# Fitting an antibody to a HalOD1 domain

How can an antibody grip a surface where charged and oily side chains lie side by side? Burying the oily ones is favorable, but a charge stripped of water needs a new partner. This site, on a HalOD1 output domain-containing protein from Halegenticoccus, poses that problem across helices and an acidic loop.

Target: MPPAKSDTEAHHFSYAEEGEVSVDVVTAVAEVIGDDPLEMKPLRDVLDPDALDELIRSMADTEGTVSFELAGCEVSVRGDGGIVVYDDS

Starting Fv: VH: QVQLVQSGAEVKKPGSSVKVSCKASGDTIDDYAISWVRQAPGQGLEWMGGILPIYGIPNYAPKFQDTVTITADKSTNTVYMEMRSLRSEDTAVYYCASKLESDEPHSGFDPWGQGTLVTVSS VL: QSALTQPASVSGSPGQSITISCTGTSSDVGLLEYVSWYQQHPGKAPKLMIFDVSKRASGVSNRFSGSKSGNTASLTISGLQVEDEADYYCSSNPGKKSLKVFGGGTKLTVL

Folding the sequences together gives this model.
């Protein structure tokens, strides 16, 4: 179990059920870190974006969660439409 | 190895719009940012903006944010730049360019398209 | 105009070495962290020569080298050849600023 980060701030975003959640993840993280998404570390370096999209679609109407790290941020994607990005500057 | 081929020259009147295409061949454009850079006659290079084609995520230079829209069509490996409310000052060669394939951050642009001359005159 | 200042022109003779400077404004501490250099012959698209300050693009002669010191990046061309006559642009891509900037360009004349 990783140690808790007492100064970590949570930033909340959402995704549309019919959209591609990987797009919203990249957009959300870029906004939190203030970097150009064109220059950000690709999501593909962390996981397969198509697989994430498919997994989240399969979790629709559940409280399931997928978590990973992107660009120094912990990201949690929920099947209910939520994205949480934890800023660890 | 990717090649970028742009649509042909355009002549436009002030106040109209233009949409320039940039088609990738050889490889897909999935993970590579495609940017647009313009060059007025006898002048230097000016970055306008770009897009991550796989996600459709654009970024614009502030000067162009209100008049330029950059889009991508993954099924045809094509990126588009549309500029609205054209003025004579927008006469330029418009280049698309790919972010260099490298693990290094903030790499330069390689390759470039051949350029598209857009002439805006009354 | 540009946050990156280049001399308008530079000249040299075949076989000499020349250096083109690219100076950032003093208000942007990280402006020159990621500098690229482009060569452009008349009527042609720019060609990437150097990226990340000093790394040569594939196929670029080792006569081209890049460096930086303080708030100035430099492109050095050794063993100057007539074919090197072109316009040269520096470019900066600061990370968290999300703005790509080109210098005003330097015309290199080979006499």
């Amino acid at each position: 179990m990783p140690p808790a980060k007492s100064d970590t701030e949570a930033h909340h975003f959402s995704y549309a059920e019919e959209g591609e959640v990987s797009v919203d993840v990249v957009t959300a993280v870029a906004e939190v870190i203030g970097d150009d998404p064109l220059e950000m570390k690709p999501l593909r370096d962390v996981l397969d974006p198509d697989a994430l999209d498919e997994l989240i679609r399969s979790m629709a109407d559940t409280e399931g969660t997928v978590s990973f790290e992107l660009a120094g941020c912990e990201v949690s994607v929920r099947g209910d439409g939520g994205i949480v990005v934890y800023d660890d500057s | 190895q990717v090649q970028l081929v742009q649509s042909g020259a355009e002549v436009k009147k002030p106040g109209s719009s233009v949409k320039v295409s940039c088609k990738a061949s050889g490889d897909t454009i999935d993970d590579y940012a495609i940017s647009w850079v313009r060059q007025a006659p006898g002048q230097g290079l000016e970055w306008m903006g770009g897009i991550l084609p796989i996600y459709g995520i654009p970024n614009y230079a502030p000067k162009f944010q209100d008049t330029v829209t950059i889009t991508a069509d993954k099924s045809t490996n094509t990126v588009y730049m549309e500029m609205r409310s054209l003025r004579s000052e927008d006469t330029a060669v418009y280049y698309c360019a790919s972010k260099l394939e490298s693990d290094e951050p903030h790499s330069g642009f390689d390759p470039w398209g051949q350029g598209t001359l857009v002439t805006v005159s009354s | 105009q540009s946050a990156l200042t280049q001399p308008a022109s530079v000249s040299g003779s075949p076989g000499q070495s020349i250096t083109i400077s690219c100076t950032g404004t003093s208000s942007d501490v990280g402006l020159l962290e990621y500098v690229s250099w482009y060569q452009q012959h008349p009527g042609k698209a720019p060609k990437l020569m150097i990226f990340d300050v000093s790394k040569r693009a594939s196929g670029v002669s080792n006569r081209f080298s890049g460096s930086k010191s303080g708030n100035t990046a430099s492109l050095t061309i050794s063993g100057l050849q007539v074919e090197d006559e072109a316009d040269y642009y520096c470019s900066s891509n600061p990370g968290k600023k999300s703005l790509k900037v080109f210098g005003g360009g330097t015309k290199l004349t080979v006499l």

Structures and outcomes here are computed rather than measured, with every verdict reflecting how a modelled interface scores. Antibody residues are marked VH or VL, unmarked residues are the target's, and numbering is sequential along each chain. Each trial starts from the best design so far and is compared with it.

## 1. VH S35→T and VH L52→R

Q: VH S35 grazes L38, while VH L52 rests against P37 and L38. What happens with threonine and arginine, respectively?

A: The pair is predicted to be very harmful and is dropped. No reliable pose emerges. Arginine may suit this nonpolar spot poorly, though neither mutation is tested alone.

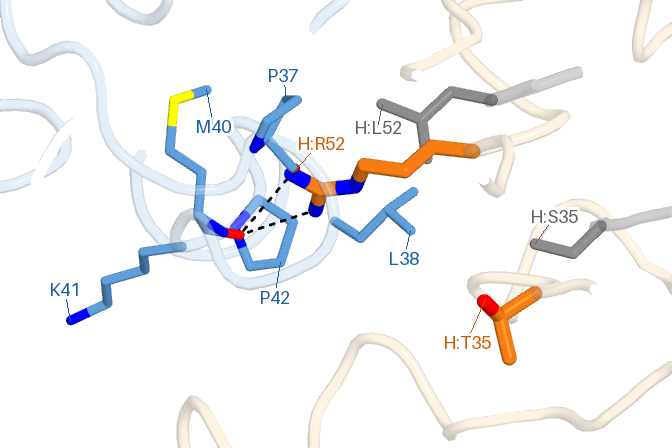
VH L52→R and VH S35→T, old side chains gray and new orange, with target P37, L38 and M40 to P42 in blue. Here and below, any dashes link polar atoms that lie close in one sampled model; the text counts only contacts that most of the models share.

## 2. VH L100→K

Q: VH L100, in CDR-H3, makes no lasting target contact. Does lysine change anything?

A: The variant is predicted to bind better and becomes the best design so far. The lysine has no steady partner either, but VH K99 gains a salt bridge to E39 and VH E101 meets P42, while VL N93 loses its hydrogen bond to E39. The loop may settle differently.

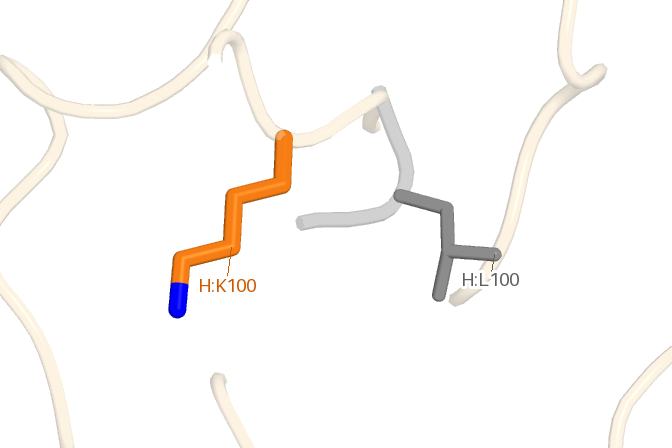
VH L100→K, with no target residue close enough to draw.

## 3. VH K99→R

Q: VH K99 lies against E39 and pairs with its charge. How does arginine compare?

A: It is superior by the score and is kept. Arginine preserves both interactions and adds a hydrogen bond to the L38 backbone, probably because its broad guanidinium group can serve two partners. VH H106 also gains a hydrogen bond to D35.

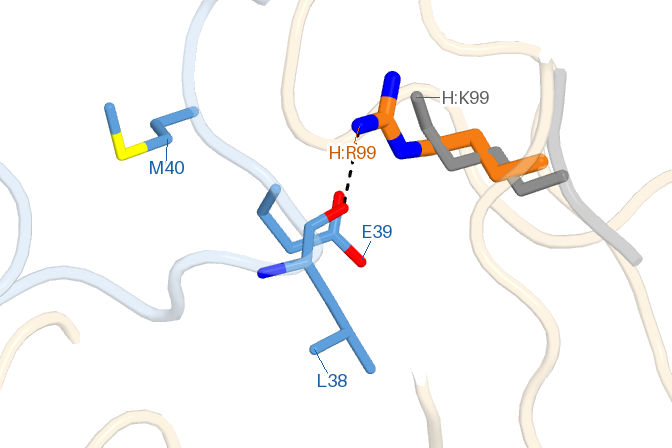
VH K99→R beside L38, E39 and M40.

## 4. VL A57→P

Q: VL A57, in CDR-L2, has no consistent contact with the target. What does a rigid proline do?

A: It is predicted to be harmless but brings no gain, so alanine stays. Proline also finds no partner, which probably explains the tie.

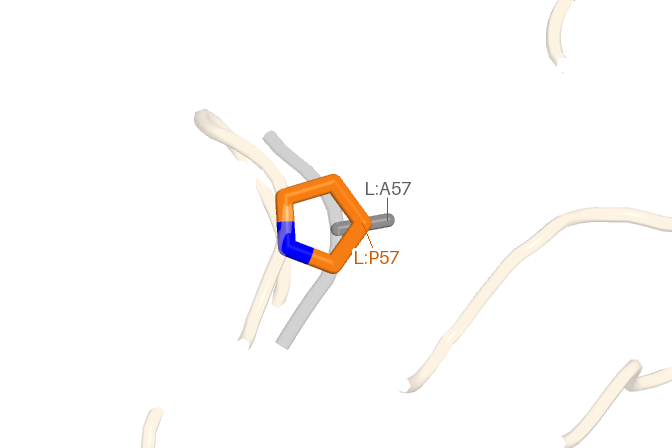
VL A57→P, with no target residue in drawing range.

## 5. VH L52→H

Q: Can histidine replace VH L52 against P37 and L38?

A: Predicted binding is far worse, so leucine remains. There is no trustworthy pose to inspect, but histidine, like arginine, brings polarity and a different shape to a spot that seems to prefer an aliphatic side chain.

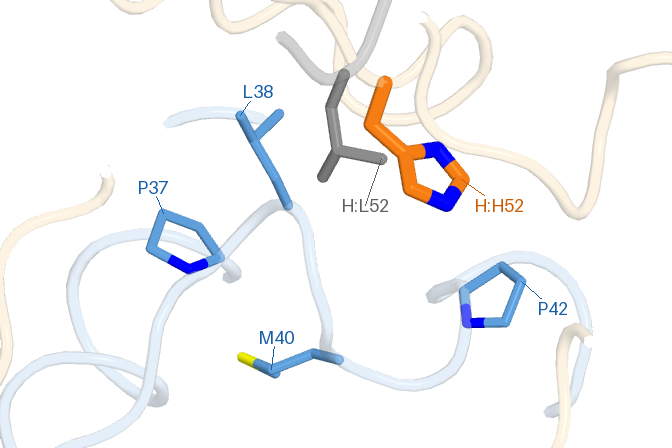
VH L52→H near P37, L38, M40 and P42.

## 6. VH A33→V and VH G50→V

Q: VH A33 sits against L38, and VH G50 just reaches it. What if both become valine?

A: The result is far inferior by the score and is discarded. Its pose is uncertain. These small residues plausibly leave room for L38, which either branched replacement could crowd.

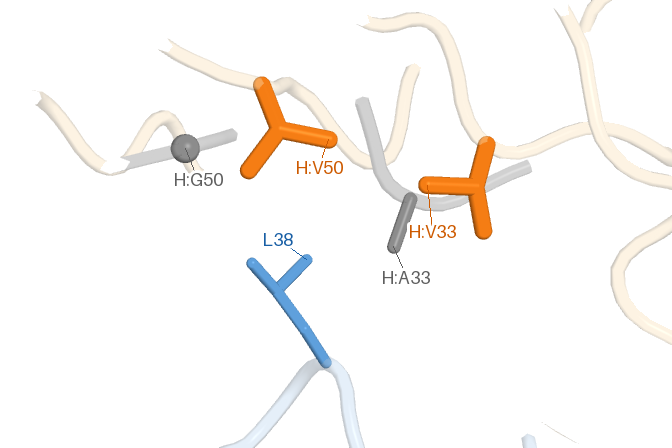
VH A33→V and VH G50→V around L38.

## 7. VH E101→L

Q: VH E101 contacts P42 and forms a salt bridge with R44. How does uncharged leucine fare?

A: It is about level by the score, so glutamate stays. Leucine lies against both P42 and R44, suggesting that nonpolar contact can make up for this salt bridge.

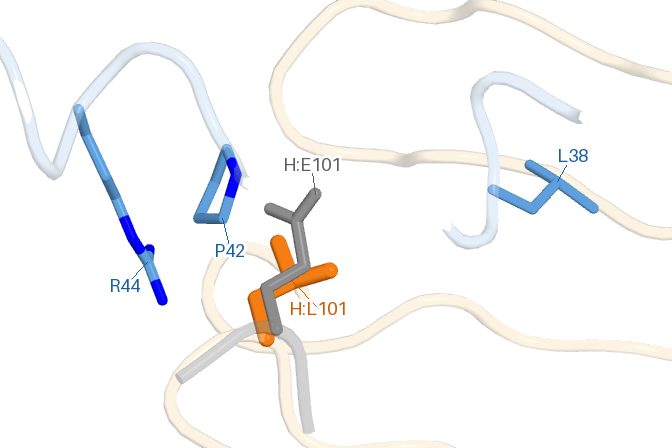
VH E101→L with L38, P42 and R44.

## 8. VH I51→W

Q: VH I51 only brushes L38. What follows from putting tryptophan there?

A: This mutation is predicted to be very harmful and is rejected. Without a dependable pose, contacts cannot explain why, though the large ring might distort CDR-H2.

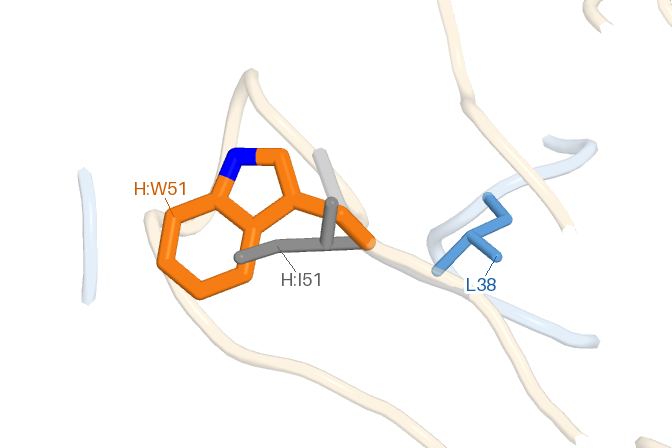
VH I51→W near L38, with the variant laid onto the earlier design's pose.

## 9. VH I51→Y and VH I57→W

Q: VH I51 skims L38, while VH I57 covers V23, V26 and P37. How do two aromatic replacements perform?

A: The variant is predicted to bind far worse, and both isoleucines stay. The pose is again unresolved. Excess bulk at VH position 51 would fit trial 8 too, leaving the effect of VH W57 unknown.

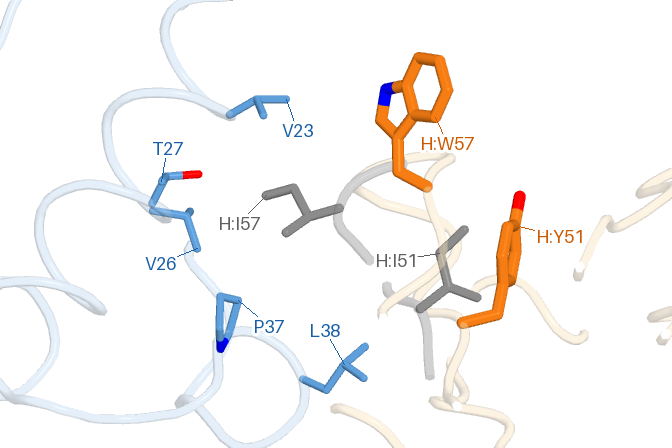
VH I51→Y and VH I57→W with V23, V26, T27, P37 and L38.

## 10. VH D31→W and VH N59→F

Q: VH D31 forms a salt bridge with R44, and VH N59 hydrogen-bonds to D36. What comes of exchanging these polar groups for rings?

A: By the score, the exchange is far inferior, and it is not kept. VH W31 still touches R44 and VH F59 meets P37 and L38, but both polar links vanish, as does the bond from VH H106 to D35. The rings apparently cannot repay those losses.

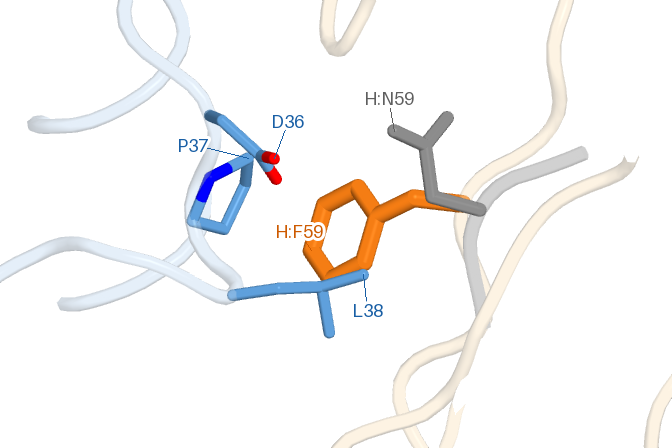
VH N59→F beside D36, P37 and L38.

## 11. VH F109→L and VL L99→T

Q: Neither VH F109 nor VL L99 steadily touches the target. Do smaller side chains matter in these CDR3 loops?

A: Together they are predicted to be helpful, and both carry forward. Neither new residue engages the target, so contacts leave the gain unexplained.

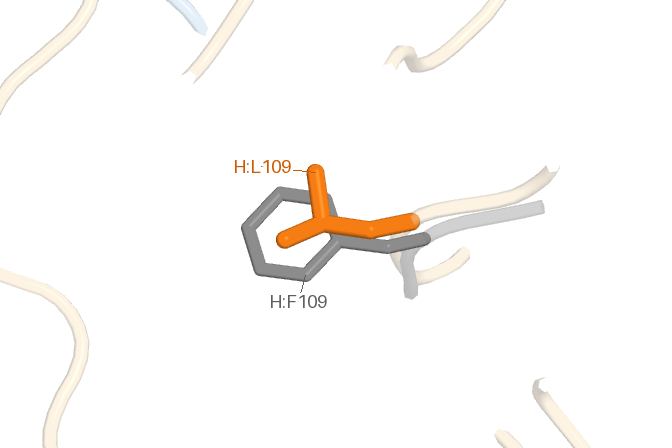
VH F109→L, with no target residue near enough to show.

## 12. VH I54→Y and VH Y55→V

Q: VH I54 lightly touches R44, and VH Y55 lies on V23, V26 and P49. What if the ring moves one position earlier, leaving valine behind?

A: Binding is predicted to be worse, so the pair is set aside. VH Y54 reaches R44 and P49 and hydrogen-bonds to the L43 backbone, but VH V55 merely grazes S22 and V23. Uncovering the hydrophobic patch probably costs more than the new contacts return.

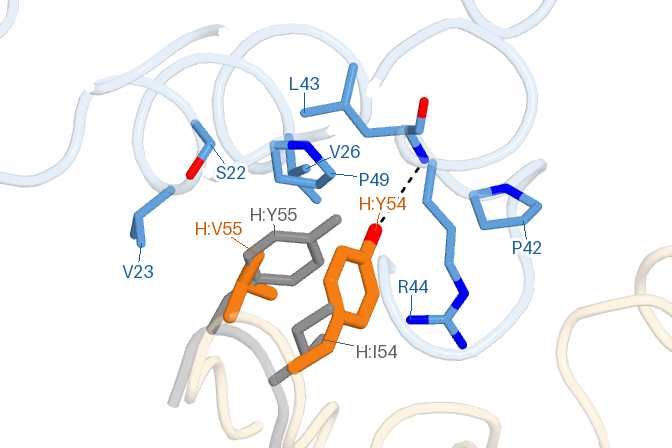
VH I54→Y and VH Y55→V among S22, V23, V26, L43, R44 and P49.

## 13. VH Y55→F and VH E101→Q

Q: VH Y55 covers V23, V26 and P49, while VH E101 meets P42 and pairs with R44. What happens without the former's hydroxyl and the latter's charge?

A: This variant is superior by the score and becomes the best design so far. VH F55 keeps the ring's contacts and adds S22 and L43. VH Q101 retains P42 but gives up the salt bridge, and a backbone hydrogen bond between VH D30 and R44 also goes. Phenylalanine may nestle more closely into the patch, although either mutation could account for the gain.

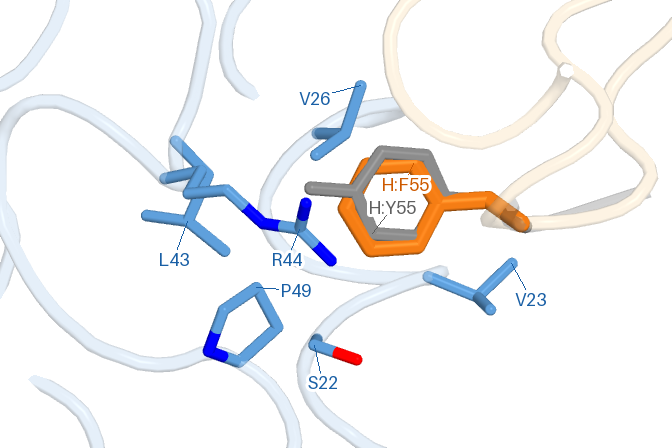
VH Y55→F among S22, V23, V26, L43, R44 and P49.

## 14. VH R99→T and VL S98→T

Q: VH R99 holds E39 and the L38 backbone, while VL S98 brushes G34 and D36. How does threonine serve at both positions?

A: The combination is predicted to be very harmful and is dropped. VH T99 scarcely reaches E39, and VL T98 has no stable contact. Losing arginine's charge and reach is the likeliest cause.

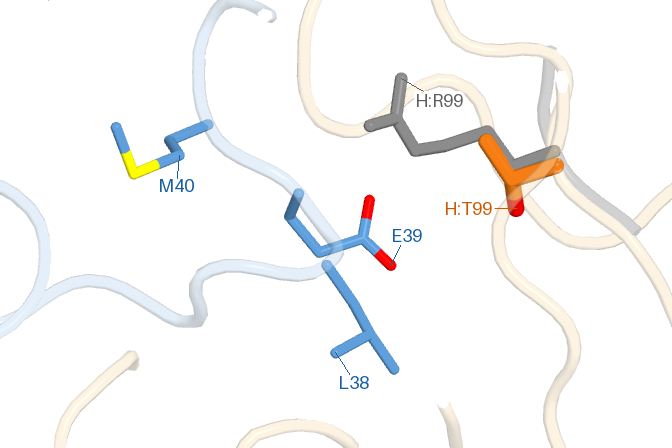
VH R99→T beside L38, E39 and M40.

## 15. VH P105→I and VL K100→N

Q: VH P105 skims E39, M40 and K41, and VL K100 forms a salt bridge with E39. What do isoleucine and asparagine bring?

A: Predicted binding is far worse, and neither is adopted. VH I105 makes no lasting contact, VL N100 only grazes D36 and E39, and VH H106 loses its hydrogen bonds to D35 and E39. Both the missing charge and a loop freed from proline's constraint could contribute.

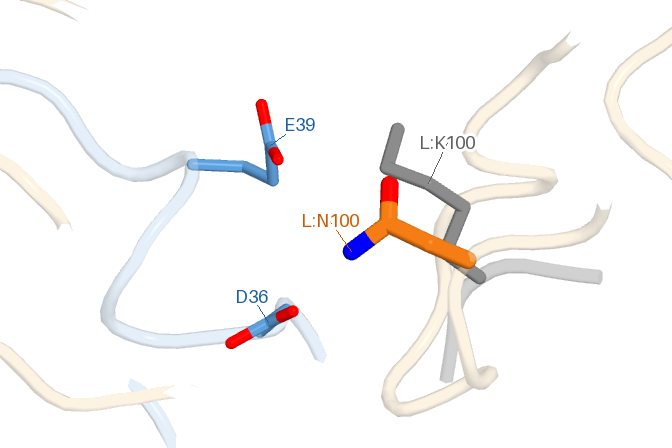
VL K100→N near D36 and E39.

## What this target wants

The best design overall comes from trial 13 and is predicted to bind far better than the start, with a confidently modelled interface. It carries VH Y55→F, VH K99→R, VH L100→K, VH E101→Q, VH F109→L and VL L99→T.

Final Fv: VH: QVQLVQSGAEVKKPGSSVKVSCKASGDTIDDYAISWVRQAPGQGLEWMGGILPIFGIPNYAPKFQDTVTITADKSTNTVYMEMRSLRSEDTAVYYCASRKQSDEPHSGLDPWGQGTLVTVSS VL: QSALTQPASVSGSPGQSITISCTGTSSDVGLLEYVSWYQQHPGKAPKLMIFDVSKRASGVSNRFSGSKSGNTASLTISGLQVEDEADYYCSSNPGKKSTKVFGGGTKLTVL

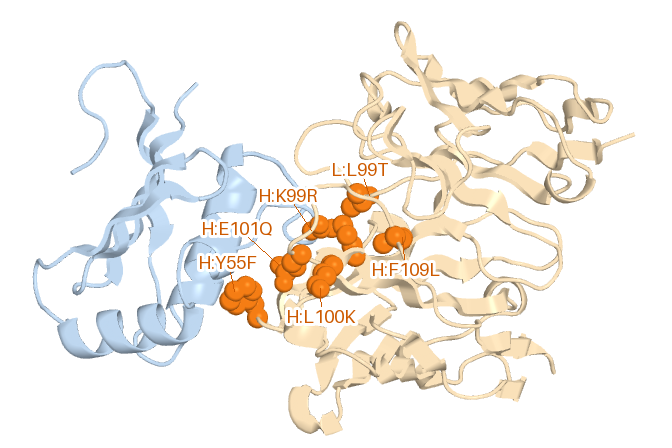
The final complex, target pale blue and antibody pale orange, with side chains that differ from the start as orange spheres.

The predictions favor positive charges and hydrogen-bond donors around the acidic loop: VH R99 and VL K100 at E39, VH H106 at D35 and E39, and VH N59 at D36. Acidic VH D31 answers R44, whereas a second acid at VH position 101 appears dispensable.

For the nonpolar surface, they favor a ring at VH position 55 and aliphatic VH I57 over V23 and V26, with VH L52 retained and small VH A33 and VH G50 leaving space for L38. They argue against crowding L38, placing large rings at VH position 51 or polar groups at VH position 52, and stripping the acidic loop of its partners.